The target is a CheW-like domain-containing protein from Candidatus Marinimicrobia.

Target sequence: MPHHAGNFDRTNTANSKESGLVQLVCFKLSQEDFGVDIHRVQEINRRVTVTRIPQSAAFVEGVIDLRGKIVPVIDLRRRFGFPVITEQSKESRIVVVETSKMTVGMIVDEVTEVLRLPTDSIKPTPELAQSDVEHQYILGVTNFPVARDEATGKTERLLIVLDMDQVFSKEEAKTLRELSEDLKS

Starting nanobody sequence: ELQLVESGGGLVQAGGSLTVSCAASGFTSSIKTSGWSRQAPGKERELVAAIRSDGGTYYADTVKGRFTISRDNAKNTLYLQMNSLKPEDTAMYYCAAAPYIITIDDDPLYQYWGQGTQVTVSG

Predicted complex (target, then binder):
Amino acid sequence: MPHHAGNFDRTNTANSKESGLVQLVCFKLSQEDFGVDIHRVQEINRRVTVTRIPQSAAFVEGVIDLRGKIVPVIDLRRRFGFPVITEQSKESRIVVVETSKMTVGMIVDEVTEVLRLPTDSIKPTPELAQSDVEHQYILGVTNFPVARDEATGKTERLLIVLDMDQVFSKEEAKTLRELSEDLKS
Amino acid sequence: ELQLVESGGGLVQAGGSLTVSCAASGFTSSIKTSGWSRQAPGKERELVAAIRSDGGTYYADTVKGRFTISRDNAKNTLYLQMNSLKPEDTAMYYCAAAPYIITIDDDPLYQYWGQGTQVTVSG
Repeated sequence: MPHHAGNFDRTNTANSKESGLVQLVCFKLSQEDFGVDIHRVQEINRRVTVTRIPQSAAFVEGVIDLRGKIVPVIDLRRRFGFPVITEQSKESRIVVVETSKMTVGMIVDEVTEVLRLPTDSIKPTPELAQSDVEHQYILGVTNFPVARDEATGKTERLLIVLDMDQVFSKEEAKTLRELSEDLKS
Repeated sequence: ELQLVESGGGLVQAGGSLTVSCAASGFTSSIKTSGWSRQAPGKERELVAAIRSDGGTYYADTVKGRFTISRDNAKNTLYLQMNSLKPEDTAMYYCAAAPYIITIDDDPLYQYWGQGTQVTVSG
């Protein structure tokens, strides 16, 4: 995947290259750990009531008003095809991110921490060909240490680093921007 | 790189007042949320107050009504005015900042941290 290697190294989101480190805002979707480059994150809010838009795509929850800016809100569990079997958690958050084409809010199950990792610890994803998350949404993967899980004995967890510029097709991104613009006036 | 340096800590008697300061330098225009966390010996770090670039504030229940957070944008300095101090307020006080808006009371979401200033409340 030439786009993964080149895109990861070329994008400012993968590459806050102060001292060869990246910083990731980490969050959970359906028990899996995900990360996004901290420089893409504009805001982390508790989950608020989202203004629903009739006849939008299933993964679009609607819009929110952020101090006069209308921002579309999506449910990443639905985007990635995870089962949505739990009711809304009090830990649920909206993470507002800037992509190359627009600002979007993402509903996540929990925001857990900010990790600082060596840039080269994030590896291409051949073992994730068997993952529920489609390969095109992924910049790379890494393991990070955690406290020993009493149930499993594990001291590491897999972190999936998202490519926010690839999560939406051009058509989907255009639709989301139009939703935002139609409601602005 | 953004740097945070705390000052103004010290020894104060119970019931007294103290102001701690945090001078920011470097990429200060990137700061969207600033706050104060404290850690007493043997305890976990606790966010006690925060201020956002939109003017919103947060206070922990343990300090509400006694502490006031403020920011001087011209000096790039964050303040915590602490009144009616109690021995349980004794802690190392850390300045923290994030390049995004945080509307929840979650300490792990701060990216930048100072080295801390000690506040000791006697009596």

The site on the target centres on the strand from Gln42 to Arg46. Around it lie Ile38 in a helix, Val41 and Arg67 in loops, and other strand residues: Gln23, Val25, Arg93, Val111 to Val114, and Arg116. The nanobody engages it mainly through CDR3, and its numbering is sequential. All structures and binding effects here are computed rather than measured, and may be mistaken.

Each variant mutates the template, meaning the best nanobody so far, which is initially the starting design.

The first variant combines Ile104→Trp and Asp106→Trp. Ile104 rests against the target's Arg46 and Arg93, while Asp106 has no stable partner. Predicted affinity is about the same, so the template stays. The pose shifts, with Trp104 only grazing target Arg46 and Trp106 covering target Ile44, Arg93 and Val111. Contact gained at one position may offset contact lost at the other.

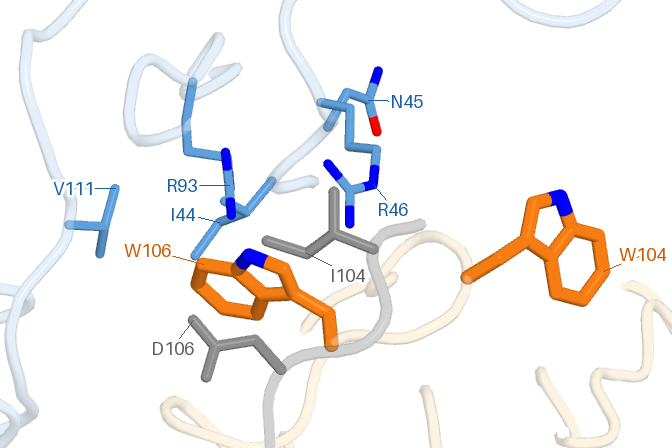
Ile104→Trp and Asp106→Trp, with old side chains gray, new ones orange, and target Ile44, Arg46, Arg93 and Val111 blue. These views use one predicted model apiece and draw its polar contacts as dashes; the text counts only contacts that most of the models share.

Next come Tyr100→Glu and Asp106→Gly. Tyr100 sits among the target's Val25, Ile38, Val41, Gln42 and Ile44, whereas Asp106 is free. Predicted affinity falls sharply, and no reliable pose emerges. A carboxylate probably suits this largely hydrophobic patch poorly, though the glycine may also loosen the loop.

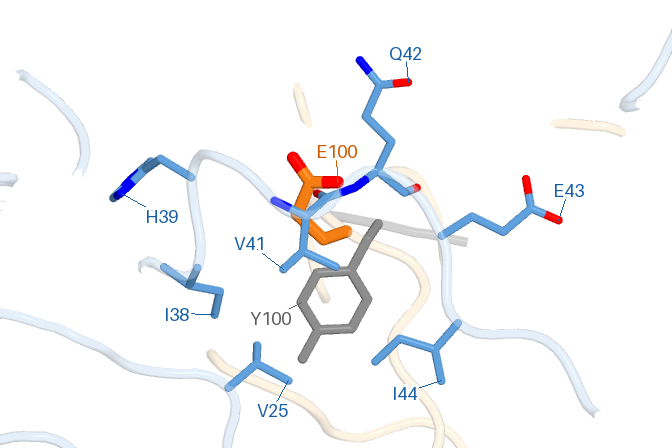
Tyr100→Glu overlaid on the template's pose, near target Val25, Ile38 and Ile44.

Tyr100→Arg replaces the same ring, and Ile104→Tyr alters the contact with target Arg46 and Arg93. The modelled interaction gets much weaker, and the nanobody cannot be placed with confidence. A positive charge seems no more welcome in the patch than a negative one.

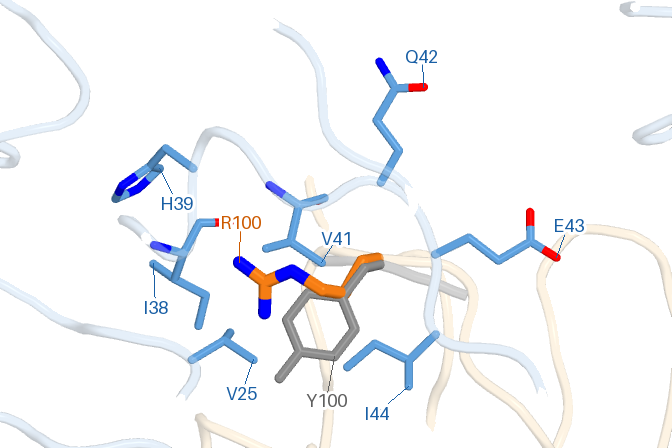
Tyr100→Arg overlaid on the template's pose, near target Ile38, Val41 and Ile44.

Another variant pairs Tyr100→Arg with Ile101→Thr. Ile101 touches target Glu43 and forms backbone hydrogen bonds with target Gln42 and Ile44. Predicted affinity is far lower, again without a dependable pose. The loss of Tyr100, shared with the previous two variants, is the likeliest cause.

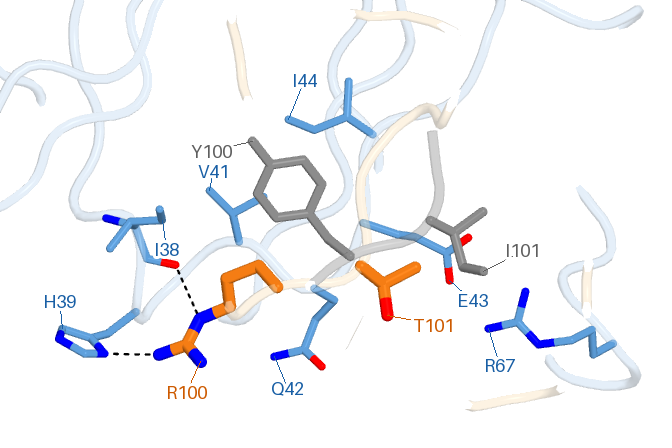
Tyr100→Arg and Ile101→Thr beside target Ile38, Glu43 and Ile44.

Pro99→Thr and Ile101→Tyr change side chains that lie against target Ile38 and Glu43, respectively. Predicted affinity rises greatly, and this becomes the template. Tyr101 keeps the backbone bonds and the Glu43 contact while also reaching target Arg67. Aromatic rings pair well with arginine's flat, charged end, which may explain the gain, although neither mutation is tested alone. Thr99 makes no lasting contact, and Tyr100 loses target Val25. Elsewhere, the binder's Glu1 and Asp105 gain salt bridges to target Arg116 and Arg46, respectively.

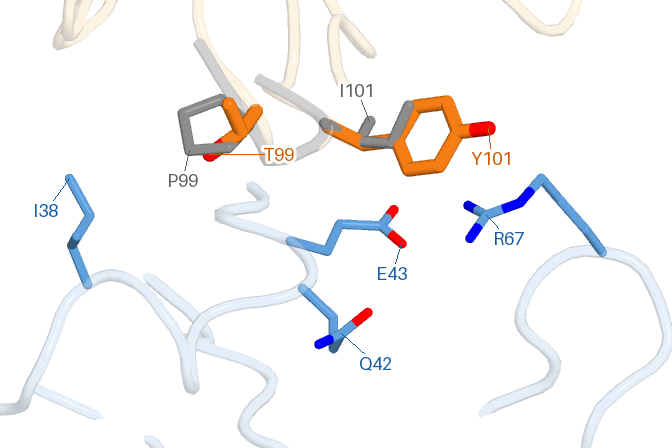
Ile101→Tyr and Pro99→Thr with target Ile38, Glu43 and Arg67.

On this template, Ile102→Leu accompanies Asp105→Ser. Ile102 only brushes target Ile44 and Asn45, and Asp105 bridges to target Arg46. The pair is computed to be unfavorable. Leu102 settles against Ile44, but Arg46 loses its salt bridges to both Asp105 and Asp106 of the binder. That combined loss may outweigh the added packing.

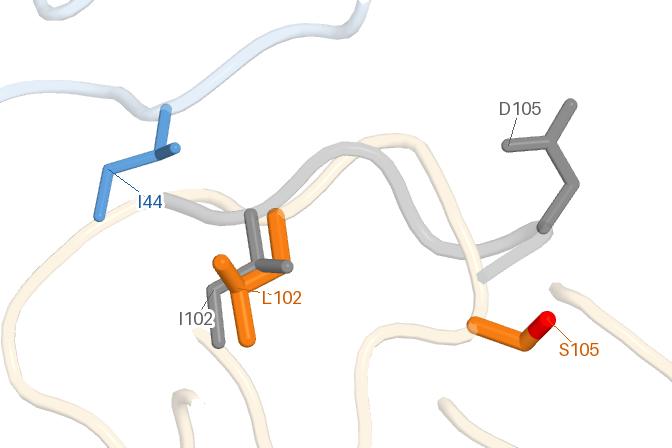
Ile102→Leu and Asp105→Ser with target Ile44, the template overlaid on the new pose.

Tyr101→Arg, Thr103→Ser and Asp105→His arrive together. Tyr101 touches target Glu43 and Arg67, Thr103 hydrogen-bonds with target Ile44, Asn45 and Arg46, and Asp105 pairs with Arg46. Predicted affinity falls steeply. Arg101 brings a like charge close to Arg67, Ser103 keeps only the backbone bond to Ile44, and His105 scarcely reaches Arg46. Repulsion and lost polar contacts probably both contribute.

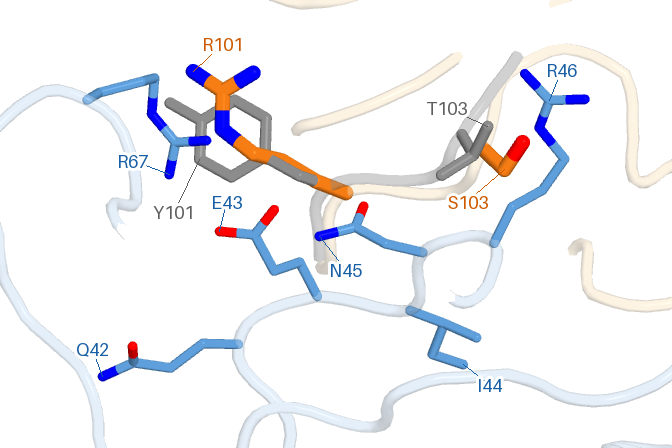
Tyr101→Arg and Thr103→Ser with target Gln42 to Arg46, and Arg67.

Tyr100→Phe removes the hydroxyl from the ring in the hydrophobic patch, while Ile102→Asp puts a charge at the fringe of target Ile44 and Asn45. Predicted affinity hardly moves, and the template is retained. Phe100 makes the same contacts as tyrosine, and Asp102 only skims Ile44. The ring appears to matter more than its hydroxyl.

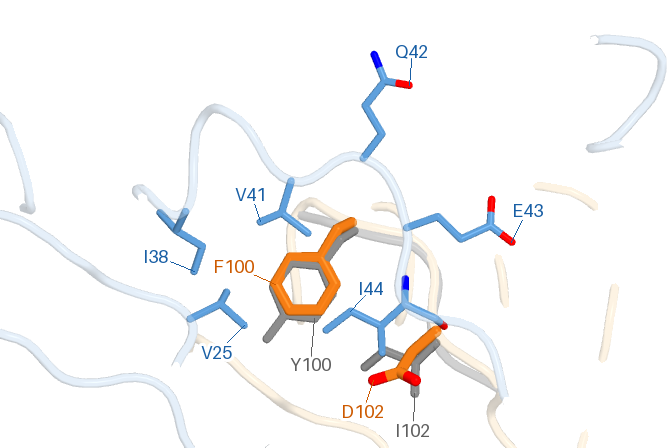
Tyr100→Phe and Ile102→Asp near target Ile38 and Ile44, the template overlaid on the new pose.

Asp54→Glu, in CDR2, and Tyr101→Trp enlarge two residues that touch target Arg67. The modelled interaction gets far weaker. Glu54 barely meets the arginine, and Trp101 loses it while keeping its contacts with the target strand. Charge and aromatic character are both preserved, so the fit around Arg67 probably depends on size and shape as well.

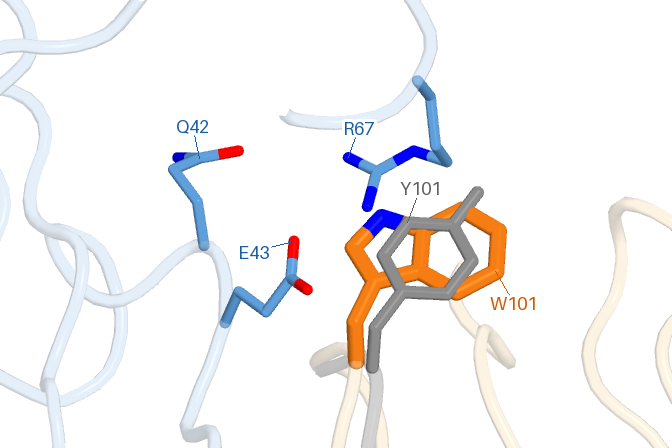
Tyr101→Trp near target Glu43 and Arg67, the template overlaid on the new pose.

The next mutations are Ile104→Thr and Gln111→Ala. In this template Ile104 has no stable contact, and the binder's Gln111 leans on target Ile38. Predicted affinity is higher, and both are carried forward. Thr104 fits against target Asn45, Arg46 and Arg93, a polar setting that plausibly suits its hydroxyl. Ala111 lightly touches target Gln23, Ile38, Val114 and Arg116. Its small size may let the loop settle, since Tyr100 regains target Val25, although Asp106 loses its bridge to Arg46.

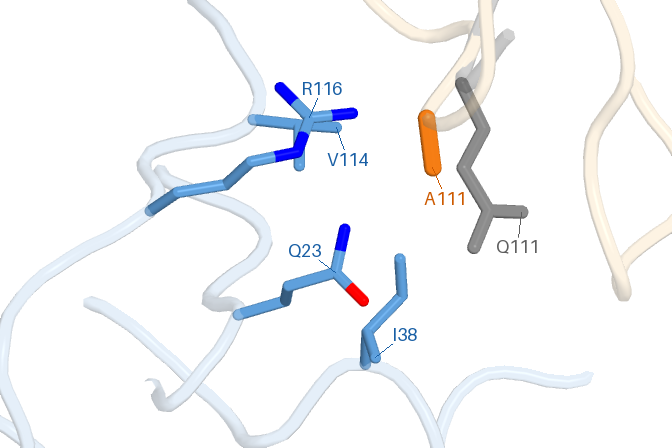
Gln111→Ala among target Gln23, Ile38, Val114 and Arg116.

Tyr100→His, Tyr101→Leu and Tyr112→Phe replace tyrosines that respectively fill the hydrophobic patch, reach target Arg67 and hydrogen-bond to target Gln23. The combination is computed to be strongly unfavorable. In a shifted pose, His100 retains only target Ile38 and Ile44, Leu101 misses Arg67, and Phe112, lacking the hydroxyl, lies against target Asn12 instead. Any of these losses could contribute.

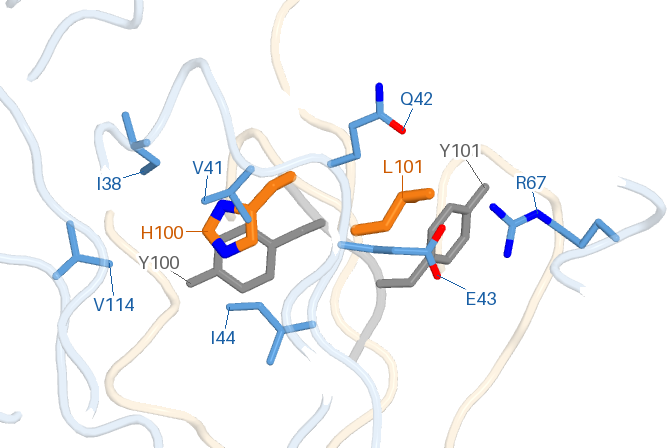
Tyr100→His and Tyr101→Leu near target Ile38, Ile44 and Arg67.

Tyr100→Phe, in the patch, is now combined with Ile102→Leu, where the isoleucine grazes target Ile44. Predicted affinity is lower. Phe100 keeps the tyrosine's partners and Leu102 packs against Ile44, so the contacts do not explain the decline.

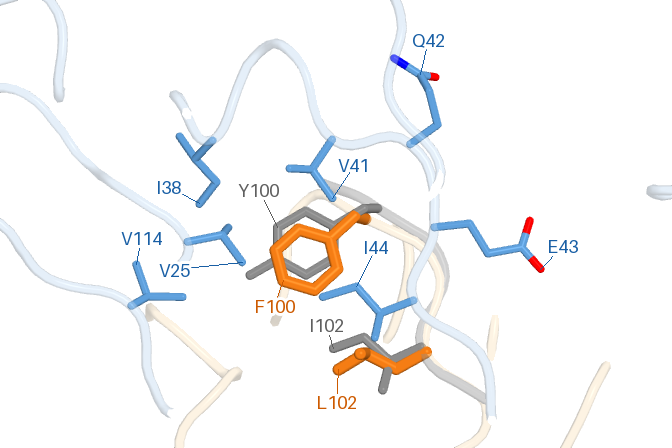
Tyr100→Phe and Ile102→Leu near target Val25, Ile38 and Ile44.

Ile102→Leu appears again, with Arg52→Leu in CDR2 and Asp107→Ile. Of the old residues, only Ile102 has even a light contact, with target Ile44. The modelled interaction gets stronger, making this the template. Leu102 rests on Ile44, Leu52 just reaches target Arg67, Ile107 stays free, and Asp106 gains contact with target Val111. Since Leu102 also occurs in two variants with lower predicted affinity, removing a positive charge near Arg67 is a plausible, though unisolated, cause.

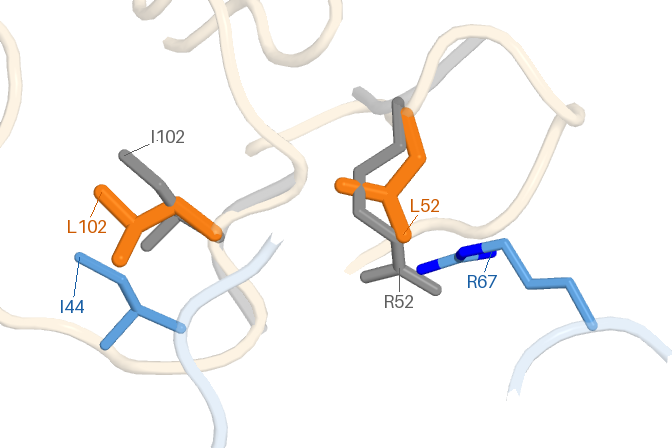
Ile102→Leu and Arg52→Leu with target Ile44 and Arg67.

Thr99→Pro and Asp105→Gly alter a glancing contact with target Ile38 and Val41 and the salt bridge to target Arg46. Predicted affinity is essentially unchanged, and neither is kept. Pro99 packs against Ile38 and the bridge disappears. New interactions elsewhere, including a hydrogen bond between the binder's Thr104 and target Arg46, may compensate.

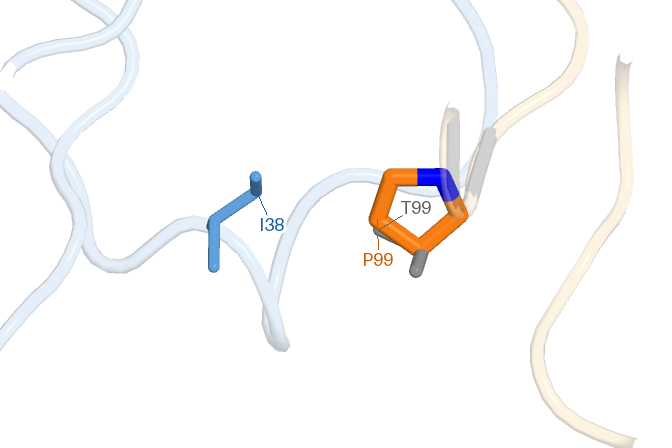
Thr99→Pro beside target Ile38, the template overlaid on the new pose.

Tyr101→Ala and Ala111→Gly shorten two side chains. Tyr101 contacts target Glu43 and Arg67, while Ala111 now rests on target Val114 and makes a backbone hydrogen bond to target Arg116. Predicted affinity falls a long way. The pose shifts, leaving Gly111 with only faint contacts. Ala101 keeps its backbone bonds, but Arg67 loses both the ring and a salt bridge from the binder's Asp54. Backbone pairing apparently cannot replace side-chain support.

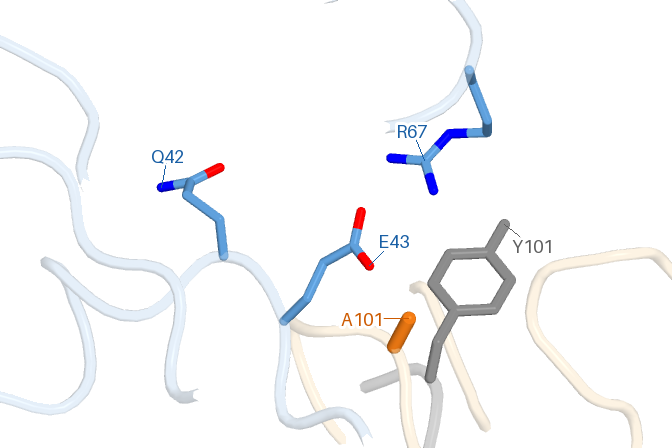
Tyr101→Ala with target Gln42, Glu43 and Arg67.

Tyr100→Trp, in the patch, comes with Pro108→Gly and Leu109→Tyr. Pro108 touches target Glu113 and pairs with the backbone of target Val114, and Leu109 covers target Ile44, Val111 and Glu113. The set is computed to be highly unfavorable, with no trustworthy pose. Larger rings may crowd the interface while glycine loosens the loop.

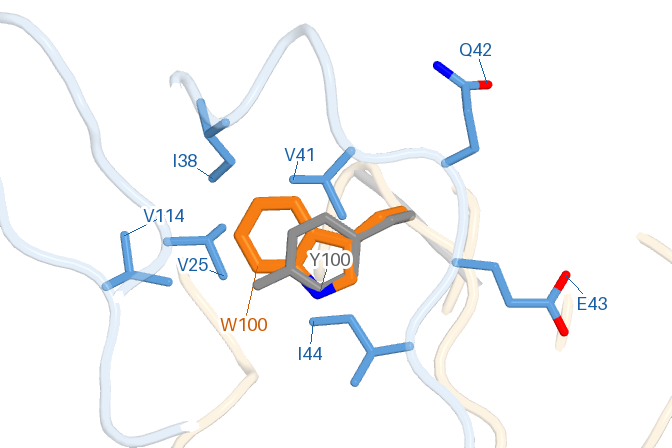
Tyr100→Trp overlaid on the template's pose, near target Ile38, Ile44 and Val114.

Thr99→Ile and Asp105→Arg revisit the light contact with target Ile38 and Val41 and the bridge to target Arg46. The modelled interaction is about as strong as before, so the template stands. Ile99 lies against target Ile38 and His39, and Arg105 finds no steady partner. Either the extra packing offsets the lost bridge, or that bridge contributes little.

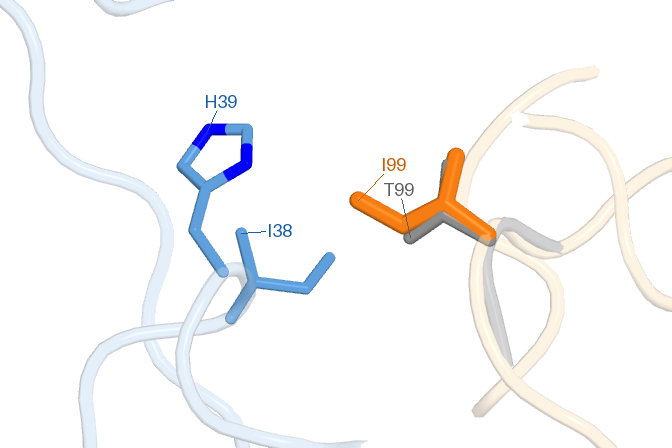
Thr99→Ile with target Ile38 and His39, the template overlaid on the new pose.

Asp54→Tyr and Tyr100→Trp replace the salt-bridge partner of target Arg67 and the ring in the patch. Predicted affinity is much lower. Trp100 keeps the old contacts and adds target Val114, but Tyr54 merely rests on Arg67, and Tyr101 loses that arginine. Disruption around Arg67 is a likely cause, and tryptophan's bulk may add strain.

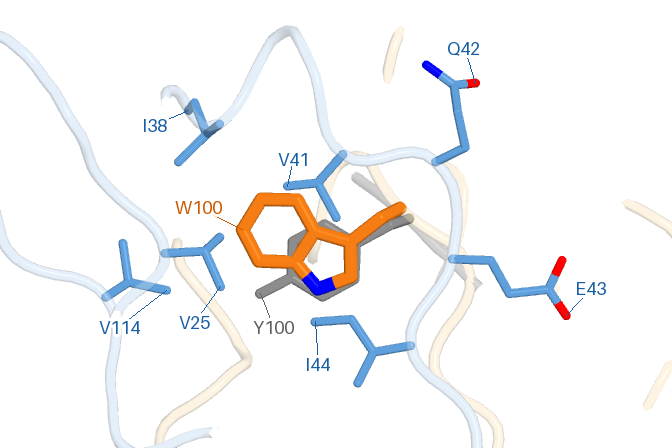
Tyr100→Trp among target Val25, Ile38, Ile44 and Val114.

The best design overall carries Arg52→Leu, Pro99→Thr, Ile101→Tyr, Ile102→Leu, Ile104→Thr, Asp107→Ile and Gln111→Ala. Its predicted affinity is far higher than that of the starting design, and its interface is modelled with confidence.

Final sequence: ELQLVESGGGLVQAGGSLTVSCAASGFTSSIKTSGWSRQAPGKERELVAAILSDGGTYYADTVKGRFTISRDNAKNTLYLQMNSLKPEDTAMYYCAAATYYLTTDDIPLYAYWGQGTQVTVSG

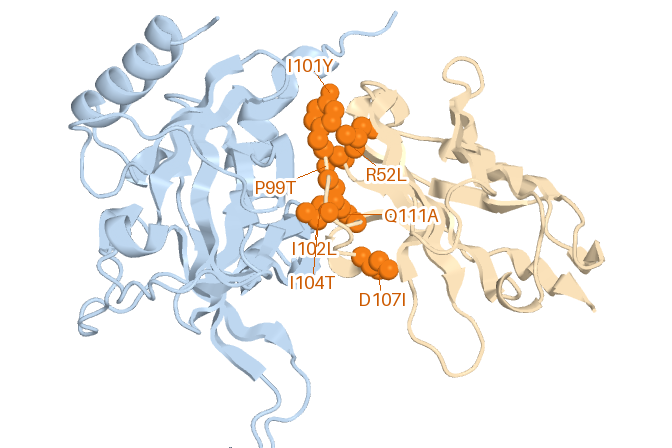
The final complex, with the target pale blue, the binder pale orange and mutated side chains as orange spheres.

The predictions favor a CDR3 whose backbone, at positions 101 and 103, pairs with the target's Gln42 and Ile44. They favor tyrosine at binder position 100 for the hydrophobic patch, with phenylalanine sometimes tolerated, and Tyr101 and Asp54 together around target Arg67. Threonines at 103 and 104 suit the polar surface near target Asn45 and Arg46. The binder's Pro108, Leu109 and small Ala111 supply nonpolar packing along target Val111 to Val114, and its Tyr112 offers a hydroxyl to target Gln23. Binder positions 99 and 105 look more permissive.

Because mutations always come in combination, the cautions are inferences. The predictions disfavor a charge, histidine or tryptophan at position 100, replacing Tyr101 or Asp54, and bringing positive charge close to target Arg67.